Mutations in a minibinder against a bacterial nucleotidyltransferase family protein

The target was a bacterial nucleotidyltransferase family protein: MAYERLLQQGGERMLREASAYFAGEGRLHGALRRLVQRLDAEGIPYALLGGLALAEHGYPRLREDIDLLLAPSGLERFRQQLVGRGYRLALSGAEKTFRDTETGVRIEIVTAGEYPGDGLPKPVAFPDPTTPGVTVEIEGIRVVTLEKLIELKLASGMSASHRLRDLADVQDLIARLGLPLTLADRLDPSVQAAYRGLWEKAHAGRQVRNSQSSHRDT

The starting minibinder had this sequence: SRAELRRLWRALPPADKRRLRRFAANFRRKERRLPYLSYPLFGGDDAAHRKFLRNFARPFDEHFVVLLEAYAARAAAARGEDPGDGRRRR

Structure prediction before any mutation:
């Protein structure tokens, strides 16, 4: 059964799973730890990205899948060594989407050298997980850095109108975590202006809301 | 309020308290790492870094309160109380 269906049921089973997730336990984190153990045992370099990576950097949200960064050769080895041995294709015809067979947790793989968003060439590409400075190790798991995650989201949202959620995510990160304007200086030049624009929107929205609250205070 | 949250906590079955304690323990583990992992993001802007560290707890507090309230409501329902409006049935 697909893991996300457990989270969609509501009720006590969903509540227990959600609380386990926030405890760093439960089916999702169990699937993550098994995956990492298997990749390490096979010597396949990887990095965690997406929502779970953001949670490790202080932006926790309930997640239902694992986003994983591999080199192209790493994905080929994953298919050869792990598929059929604890992992399966999520759907017939899927090429980079798999499931942990014990839990049904979905695993979405992106490969180094692909481009975020529209997939077309741009200055920001998914990095190789072995590149110095693009990952940090957190409790035995390699995780893409927060600045690289922001960079990837900006490049994605700038490239495709259907990816506007990625821009909204960055604006929300700025507001919720209090990220500084100067973080832009650590990003690829191609996305620095976008970061600064979202930073200004996050602060302007706060001012507008405060002004409207004062006028509508009854 | 703190008083209302403490009341809800005291009413929880031990198993539910253990679940929420594990949530809190995971947060504390992440918080311990945070100053070192996050410092480079701020490029020497110590004030912004301190603000970031203060804001880290906010998503945890929101999720913890939501879960505490959900667990307390279910515990009350299991005892035959009315969890919807906070009134006790007689």
């Amino acid at each position: 059964m697909a893991y996300e269906r457990l989270l969609q049921q509501g009720g006590e089973r969903m509540l227990r799973e959600a609380s386990a997730y926030f405890a760093g336990e439960g089916r999702l984190h169990g699937a993550l730890r098994r995956l990492v153990q298997r990749l390490d045992a096979e010597g396949i370099p990887y990095a965690l990205l997406g929502g779970l990576a953001l949670a490790e950097h202080g932006y926790p949200r309930l997640r239902e899948d694992i986003d994983l960064l591999l080199a192209p050769s790493g994905l080929e080895r994953f298919r050869q060594q792990l598929v059929g041995r604890g992992y399966r294709l999520a759907l017939s015809g899927a090429e980079k989407t798999f499931r942990d067979t014990e839990t049904g947790v979905r695993i979405e793989i992106v490969t180094a050298g692909e481009y975020p968003g529209d997939g077309l060439p741009k200055p920001v590409a998914f990095p190789d997980p072995t590149t110095p400075g693009v990952t940090v190790e957190i409790e035995g798991i390699r995780v893409v850095t927060l600045e690289k995650l922001i960079e990837l989201k900006l490049a994605s949202g700038m490239s495709a109108s259907h990816r506007l959620r990625d821009l909204a995510d960055v604006q929300d990160l700025i507001a919720r975590l209090g990220l500084p304007l100067t973080l832009a200086d650590r990003l690829d030049p191609s996305v620095q202006a976008a970061y600064r624009g979202l930073w200004e929107k996050a602060h302007a929205g706060r001012q507008v809301r405060n002004s409207q609250s004062s006028h509508r205070d009854t | 309020s703190r008083a209302e949250l403490r009341r809800l906590w005291r009413a929880l079955p031990p198993a539910d308290k253990r679940r929420l304690r594990r949530f809190a323990a995971n947060f504390r583990r992440k918080e311990r790492r945070l100053p070192y992992l996050s410092y480079p993001l701020f490029g020497g802007d110590d004030a912004a870094h301190r603000k970031f560290l203060r804001n880290f707890a906010r998503p945890f507090d929101e999720h913890f309160v939501v879960l505490l309230e959900a667990y307390a409501a279910r515990a009350a329902a299991a005892r035959g109380e009315d969890p919807g409006d906070g009134r006790r049935r007689r």

All structures and outcomes described here were predicted by computation, with each design judged at its modelled interface, and none was measured.

The first design combined p.Phe23Val in the binder's second helix with p.Phe60Tyr in its third, and was expected to be a far stronger binder than the start. The starting binder could not be placed reliably on the target. Now Val23 rested against target Ser19, Phe22 and Ala23, while Tyr60 met target Gly58 and Pro60 and hydrogen-bonded to the Gly58 backbone. The smaller valine may have let the helices approach, and the new hydroxyl may have helped locate the target loop, but neither mutation was tested alone. Both were carried forward.

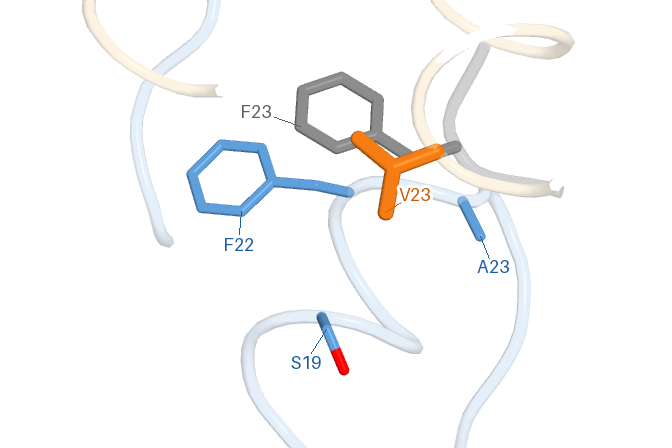
The site of p.Phe23Val with target Ser19, Phe22 and Ala23, showing the old side chain in gray, the new one in orange and target residues in blue. In every panel, a dashed line is a polar contact in that particular model; only those that persist from model to model count as bonds in the text.

In the third helix, p.Lys51Arg left predicted affinity essentially unchanged and was not kept. Lys51 had only grazed target Arg206, and arginine found no lasting partner. Exchanging positive side chains beside a positive target residue apparently offered little.

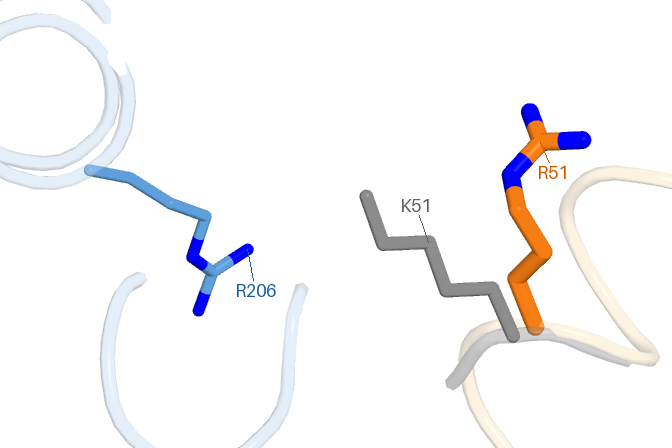
The binder's p.Lys51Arg mutation, shown with target Arg206.

A design pairing p.Arg33Met in the second helix with p.Arg74Tyr in the third performed about as well in silico as the best design so far. Met33 touched target Ile138 and Glu139, but lacked the arginine's salt bridge to Glu139 and hydrogen bond to the target's Glu56 backbone. Tyr74 still lay against target Gly11, Glu12 and Leu15, without the salt bridge to Glu12. Nonpolar contact may have compensated for the lost charge pairs, or the mutations may have offset each other. Both arginines stayed.

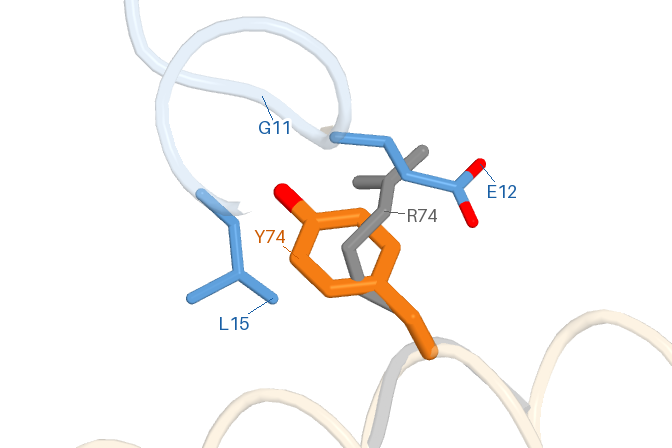
A view of p.Arg74Tyr with target Gly11, Glu12 and Leu15.

The second-helix mutation p.Leu41Met was expected to make little difference to affinity. Leucine contacted target Glu147 and Leu183, whereas methionine reached Leu146, Leu179 and Leu183. This largely hydrophobic patch seemed to accept either side chain, and leucine was retained.

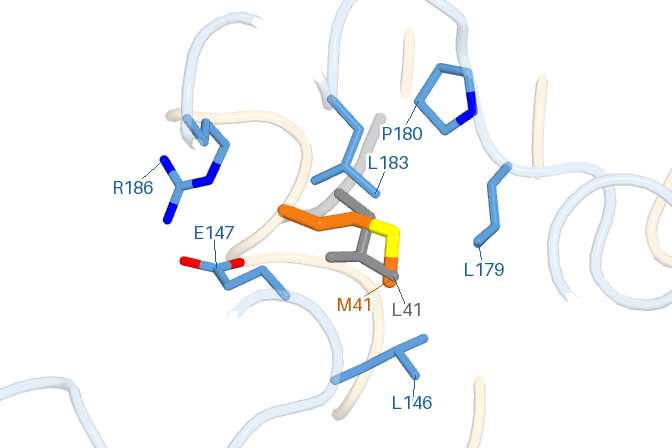
The site of p.Leu41Met, including target Leu146, Glu147, Leu179 and Leu183.

Together, p.Lys30Leu and p.Arg33Gln, both in the second helix, were expected to reduce affinity. Lys30 had hydrogen-bonded to the backbone of target Ala55, which leucine merely brushed. Gln33 hydrogen-bonded to target Glu139 in place of the salt bridge, and lost the contacts with target Glu56 and Ile138. New contacts from binder Arg22 to target Glu25 and binder Arg29 to target Glu139 did not make up the difference. The earlier tolerance of Met33 suggested that losing Lys30 mattered, although the pair could not settle this. Neither mutation was kept.

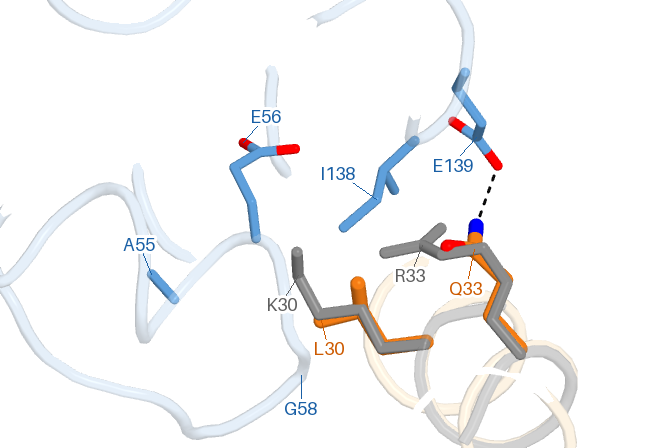
The mutations p.Lys30Leu and p.Arg33Gln with target Ala55, Glu56, Gly58, Ile138 and Glu139.

With p.Tyr71Lys in the third helix, the design underperformed in silico and was set aside. Lysine preserved the contact with target Leu15 and a hydrogen bond to target Ser19, but no longer fitted closely against that serine. Binder Val23 also lost touch with Ser19, and binder Arg19 rearranged near target Arg16 and Ser19. The broad tyrosine ring probably supplied a fit that a hydrogen bond alone could not replace.

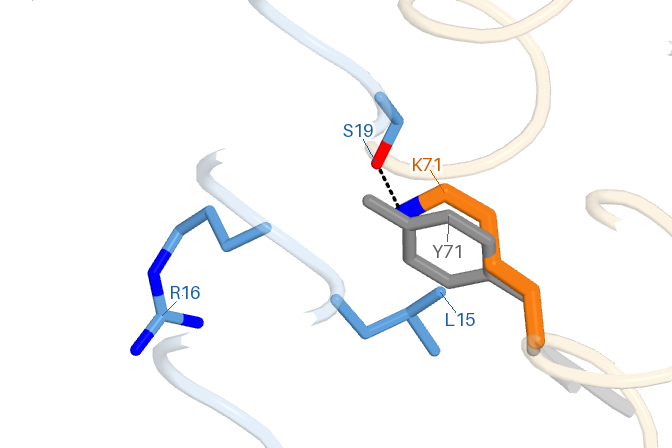
The p.Tyr71Lys site with target Leu15, Arg16 and Ser19.

Introducing p.Lys30Arg in the second helix gave a binder of similar predicted strength to the best design so far. Arginine maintained the hydrogen bond to the backbone of target Ala55 and added a salt bridge to target Glu56. The extra pairing brought no evident gain, perhaps because charged groups give up favorable interactions with water when they meet. Lysine remained.

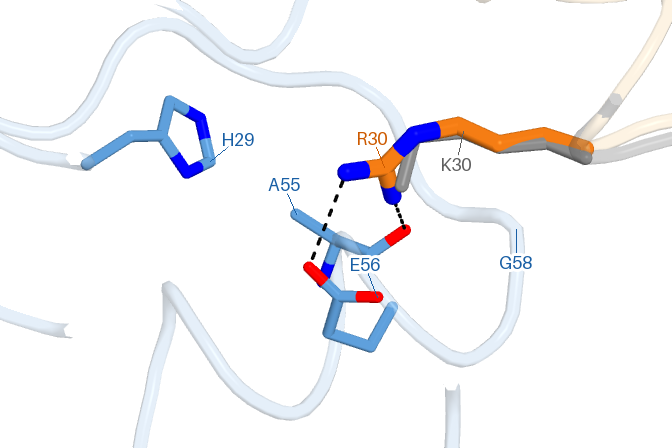
A close view of p.Lys30Arg with target His29, Ala55, Glu56 and Gly58.

The design carrying p.Leu67Asp in the third helix was expected to be a far weaker binder. Leu67 had nestled against target Ser19 and Phe22, and with aspartate no dependable binding arrangement emerged. Burying a short, charged side chain beside an aromatic ring was probably costly, and aspartate also suits helices less well than leucine. The mutation was discarded.

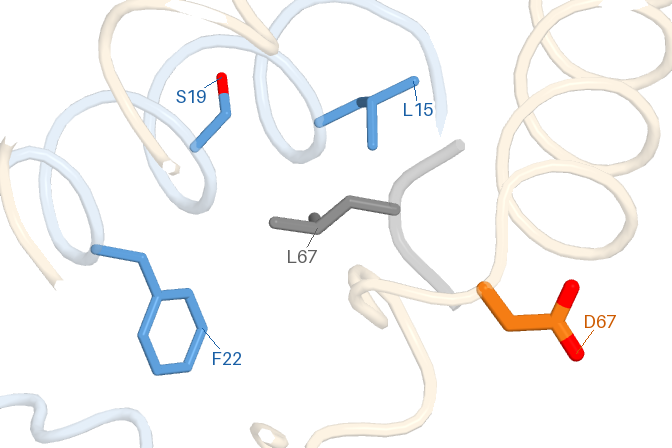
The p.Leu67Asp variant laid onto the earlier design's pose, with target Leu15, Ser19 and Phe22.

In the second helix, p.Arg19His was expected to reduce affinity. Binder Arg19 had leaned against target Arg16 despite their shared positive charge. Histidine instead touched target Ser19 and Ala20, hydrogen-bonding to both backbones and to the serine side chain, while binder Arg22 gained contact with target Glu25. These seemingly favorable changes did not explain the result. Arginine was retained.

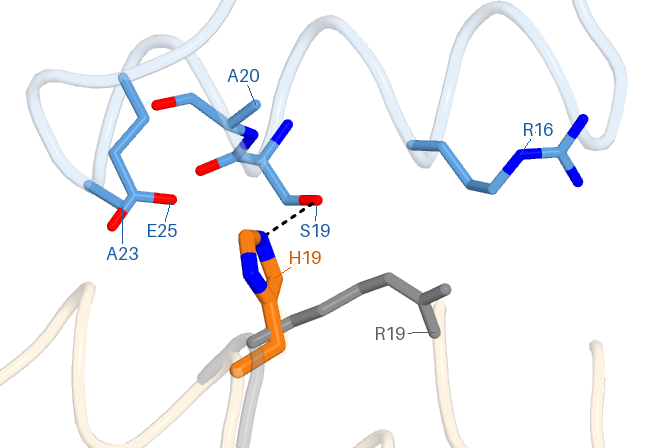
The binder's p.Arg19His with target Arg16, Ser19, Ala20, Ala23 and Glu25.

The third-helix mutation p.His63Lys roughly matched the best design so far in silico and was not adopted. Both side chains lay against target Phe22 and Pro60, but only histidine hydrogen-bonded to the Pro60 backbone. Covering those two rings appeared to matter more than making that bond.

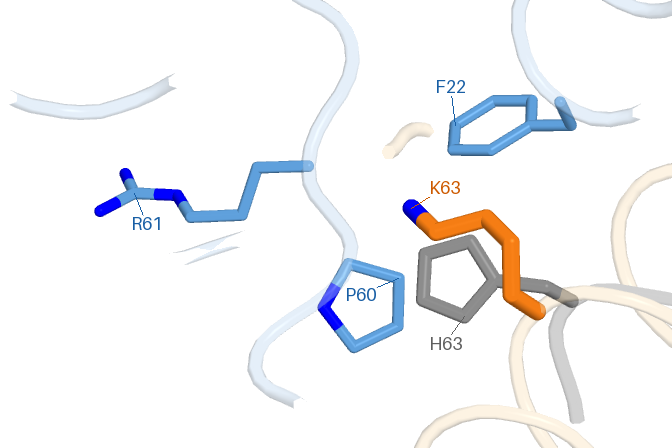
The site of p.His63Lys with target Phe22, Pro60 and Arg61.

Predicted affinity hardly moved with p.Leu41Ile in the second helix. Isoleucine kept contact with target Leu183 and exchanged Glu147 for Leu146 and Pro180, while binder Tyr60 lost its close fit against target Gly58. As with methionine, the exact shape of the hydrophobic side chain seemed unimportant, and Leu41 stayed.

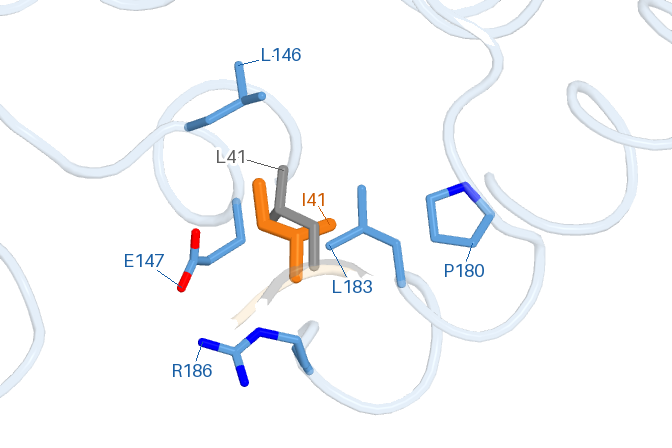
A view of p.Leu41Ile with target Leu146, Glu147, Pro180, Leu183 and Arg186.

Placing p.Ala70Pro in the third helix was expected to reduce affinity sharply. Alanine had sat against target Leu15, whereas the proline design could not be positioned with confidence. Proline lacks the backbone amide hydrogen that a helix needs, so it probably distorted the segment that also presented binder Leu67 and Tyr71. Alanine was kept.

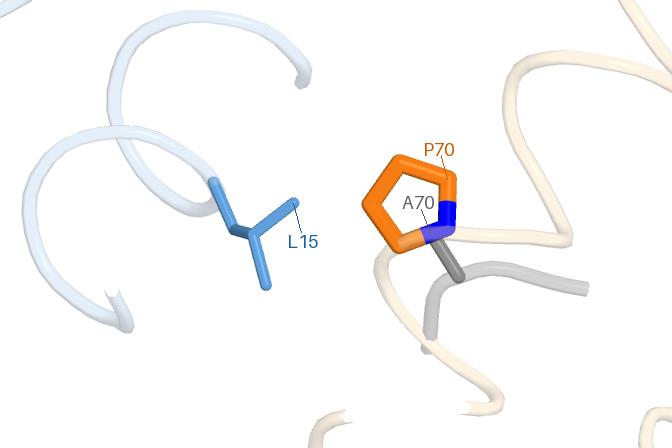
The p.Ala70Pro site with target Leu15.

The design with p.Pro59Ala, also in the third helix, outperformed the best design so far in silico. Alanine touched target Pro60 just as proline had, and the gains appeared elsewhere: binder Phe27 reached target Pro60, and binder Asn55 hydrogen-bonded to the backbone of target Leu177. Removing proline may have allowed a more regular helix to settle against the target. This mutation was carried forward.

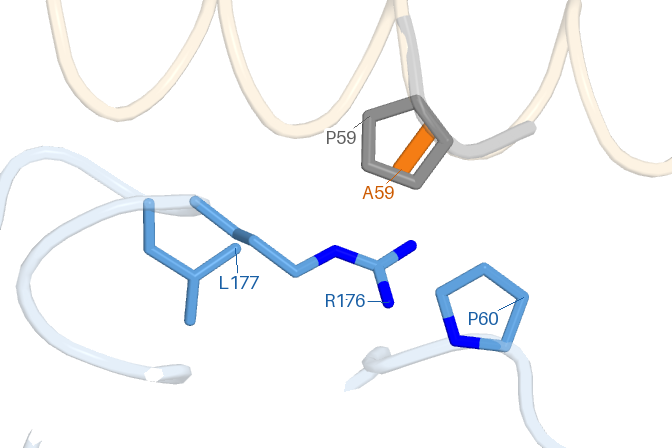
The mutation p.Pro59Ala with target Pro60, Arg176 and Leu177.

On that background, p.Phe56Ser in the third helix was expected to enhance affinity. Phenylalanine had contacted target Gly58, Tyr59 and Leu177. Serine kept only Gly58, but hydrogen-bonded to its backbone. Binder Lys30 and Arg33 gained salt bridges to target Glu56, and binder Leu34 met target His57. In exchange, binder Phe27 left target Pro60, and binder Tyr60 lost both its contact and its hydrogen bond with Gly58. A small polar residue may have satisfied the loop backbone while making room for the second helix. This became the best design so far.

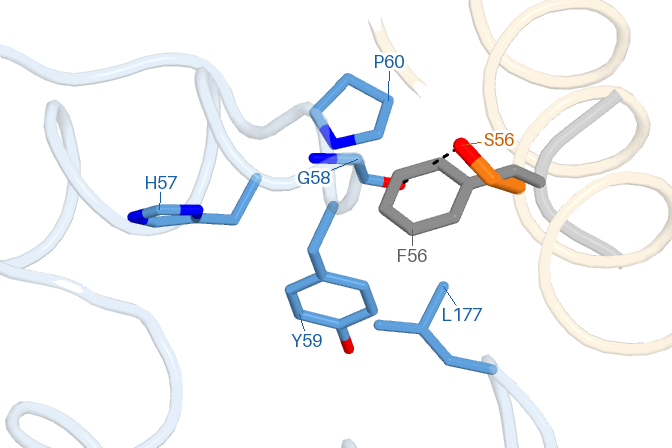
A close view of p.Phe56Ser with target His57, Gly58, Tyr59, Pro60 and Leu177.

Adding p.Leu37Phe in the second helix was expected to give a binder of about equal strength. Phenylalanine retained leucine's contacts with target His57, Val136 and Ile138 and also reached Glu56. Binder Glu62 gained a salt bridge to target Arg176, but binder Arg33 lost its bridge to target Glu56 and its contact with Ile138. The gains and losses plausibly cancelled, and leucine remained.

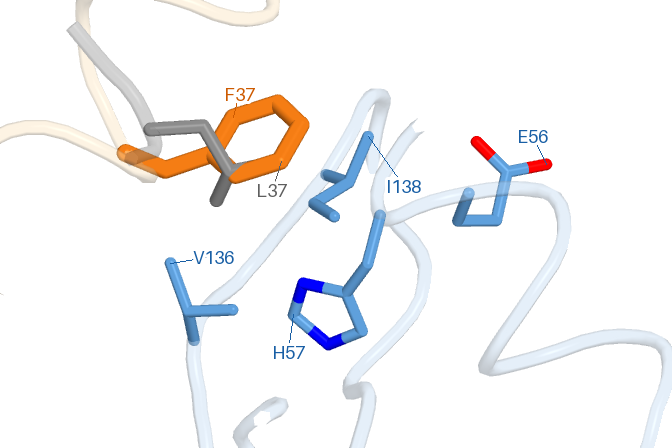
The site of p.Leu37Phe with target Glu56, His57, Val136 and Ile138.

The best design overall carried p.Phe23Val, p.Phe56Ser, p.Pro59Ala and p.Phe60Tyr. It had a confidently modelled interface and was expected to be a far stronger binder than the start.

Its sequence was: SRAELRRLWRALPPADKRRLRRVAANFRRKERRLPYLSYPLFGGDDAAHRKFLRNSARAYDEHFVVLLEAYAARAAAARGEDPGDGRRRR

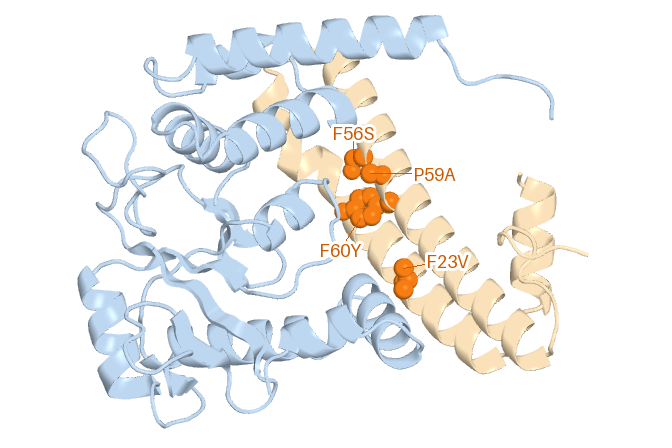
The whole final complex, with the target in pale blue, the binder in pale orange and the side chains that differ from the start as orange spheres.

The predictions favored a close, mostly nonpolar fit along the target helix bearing Leu15, Ser19 and Phe22. The binder supplied this with compact Val23 and Ala70, hydrophobic Leu67 and aromatic Tyr71. At the target's Gly58 to Pro60 loop, they favored a small hydrogen-bonding residue at binder position 56 and helix-friendly alanine at 59. Binder Tyr60 also lay there, though its benefit was never separated from that of Val23.

Positive side chains at binder positions 30 and 33 complemented the acidic patch of target Glu56 and Glu139, although methionine at 33 was tolerated in one paired design. Binder positions 37 and 41 accepted each hydrophobic replacement tried, and position 63 accepted histidine or lysine against target Phe22 and Pro60. The predictions disfavored proline within the third helix, aspartate at 67, lysine at 71, phenylalanine at 56, histidine at 19, and leucine at 30 combined with glutamine at 33. An added hydrogen bond or salt bridge was not by itself enough to raise predicted affinity.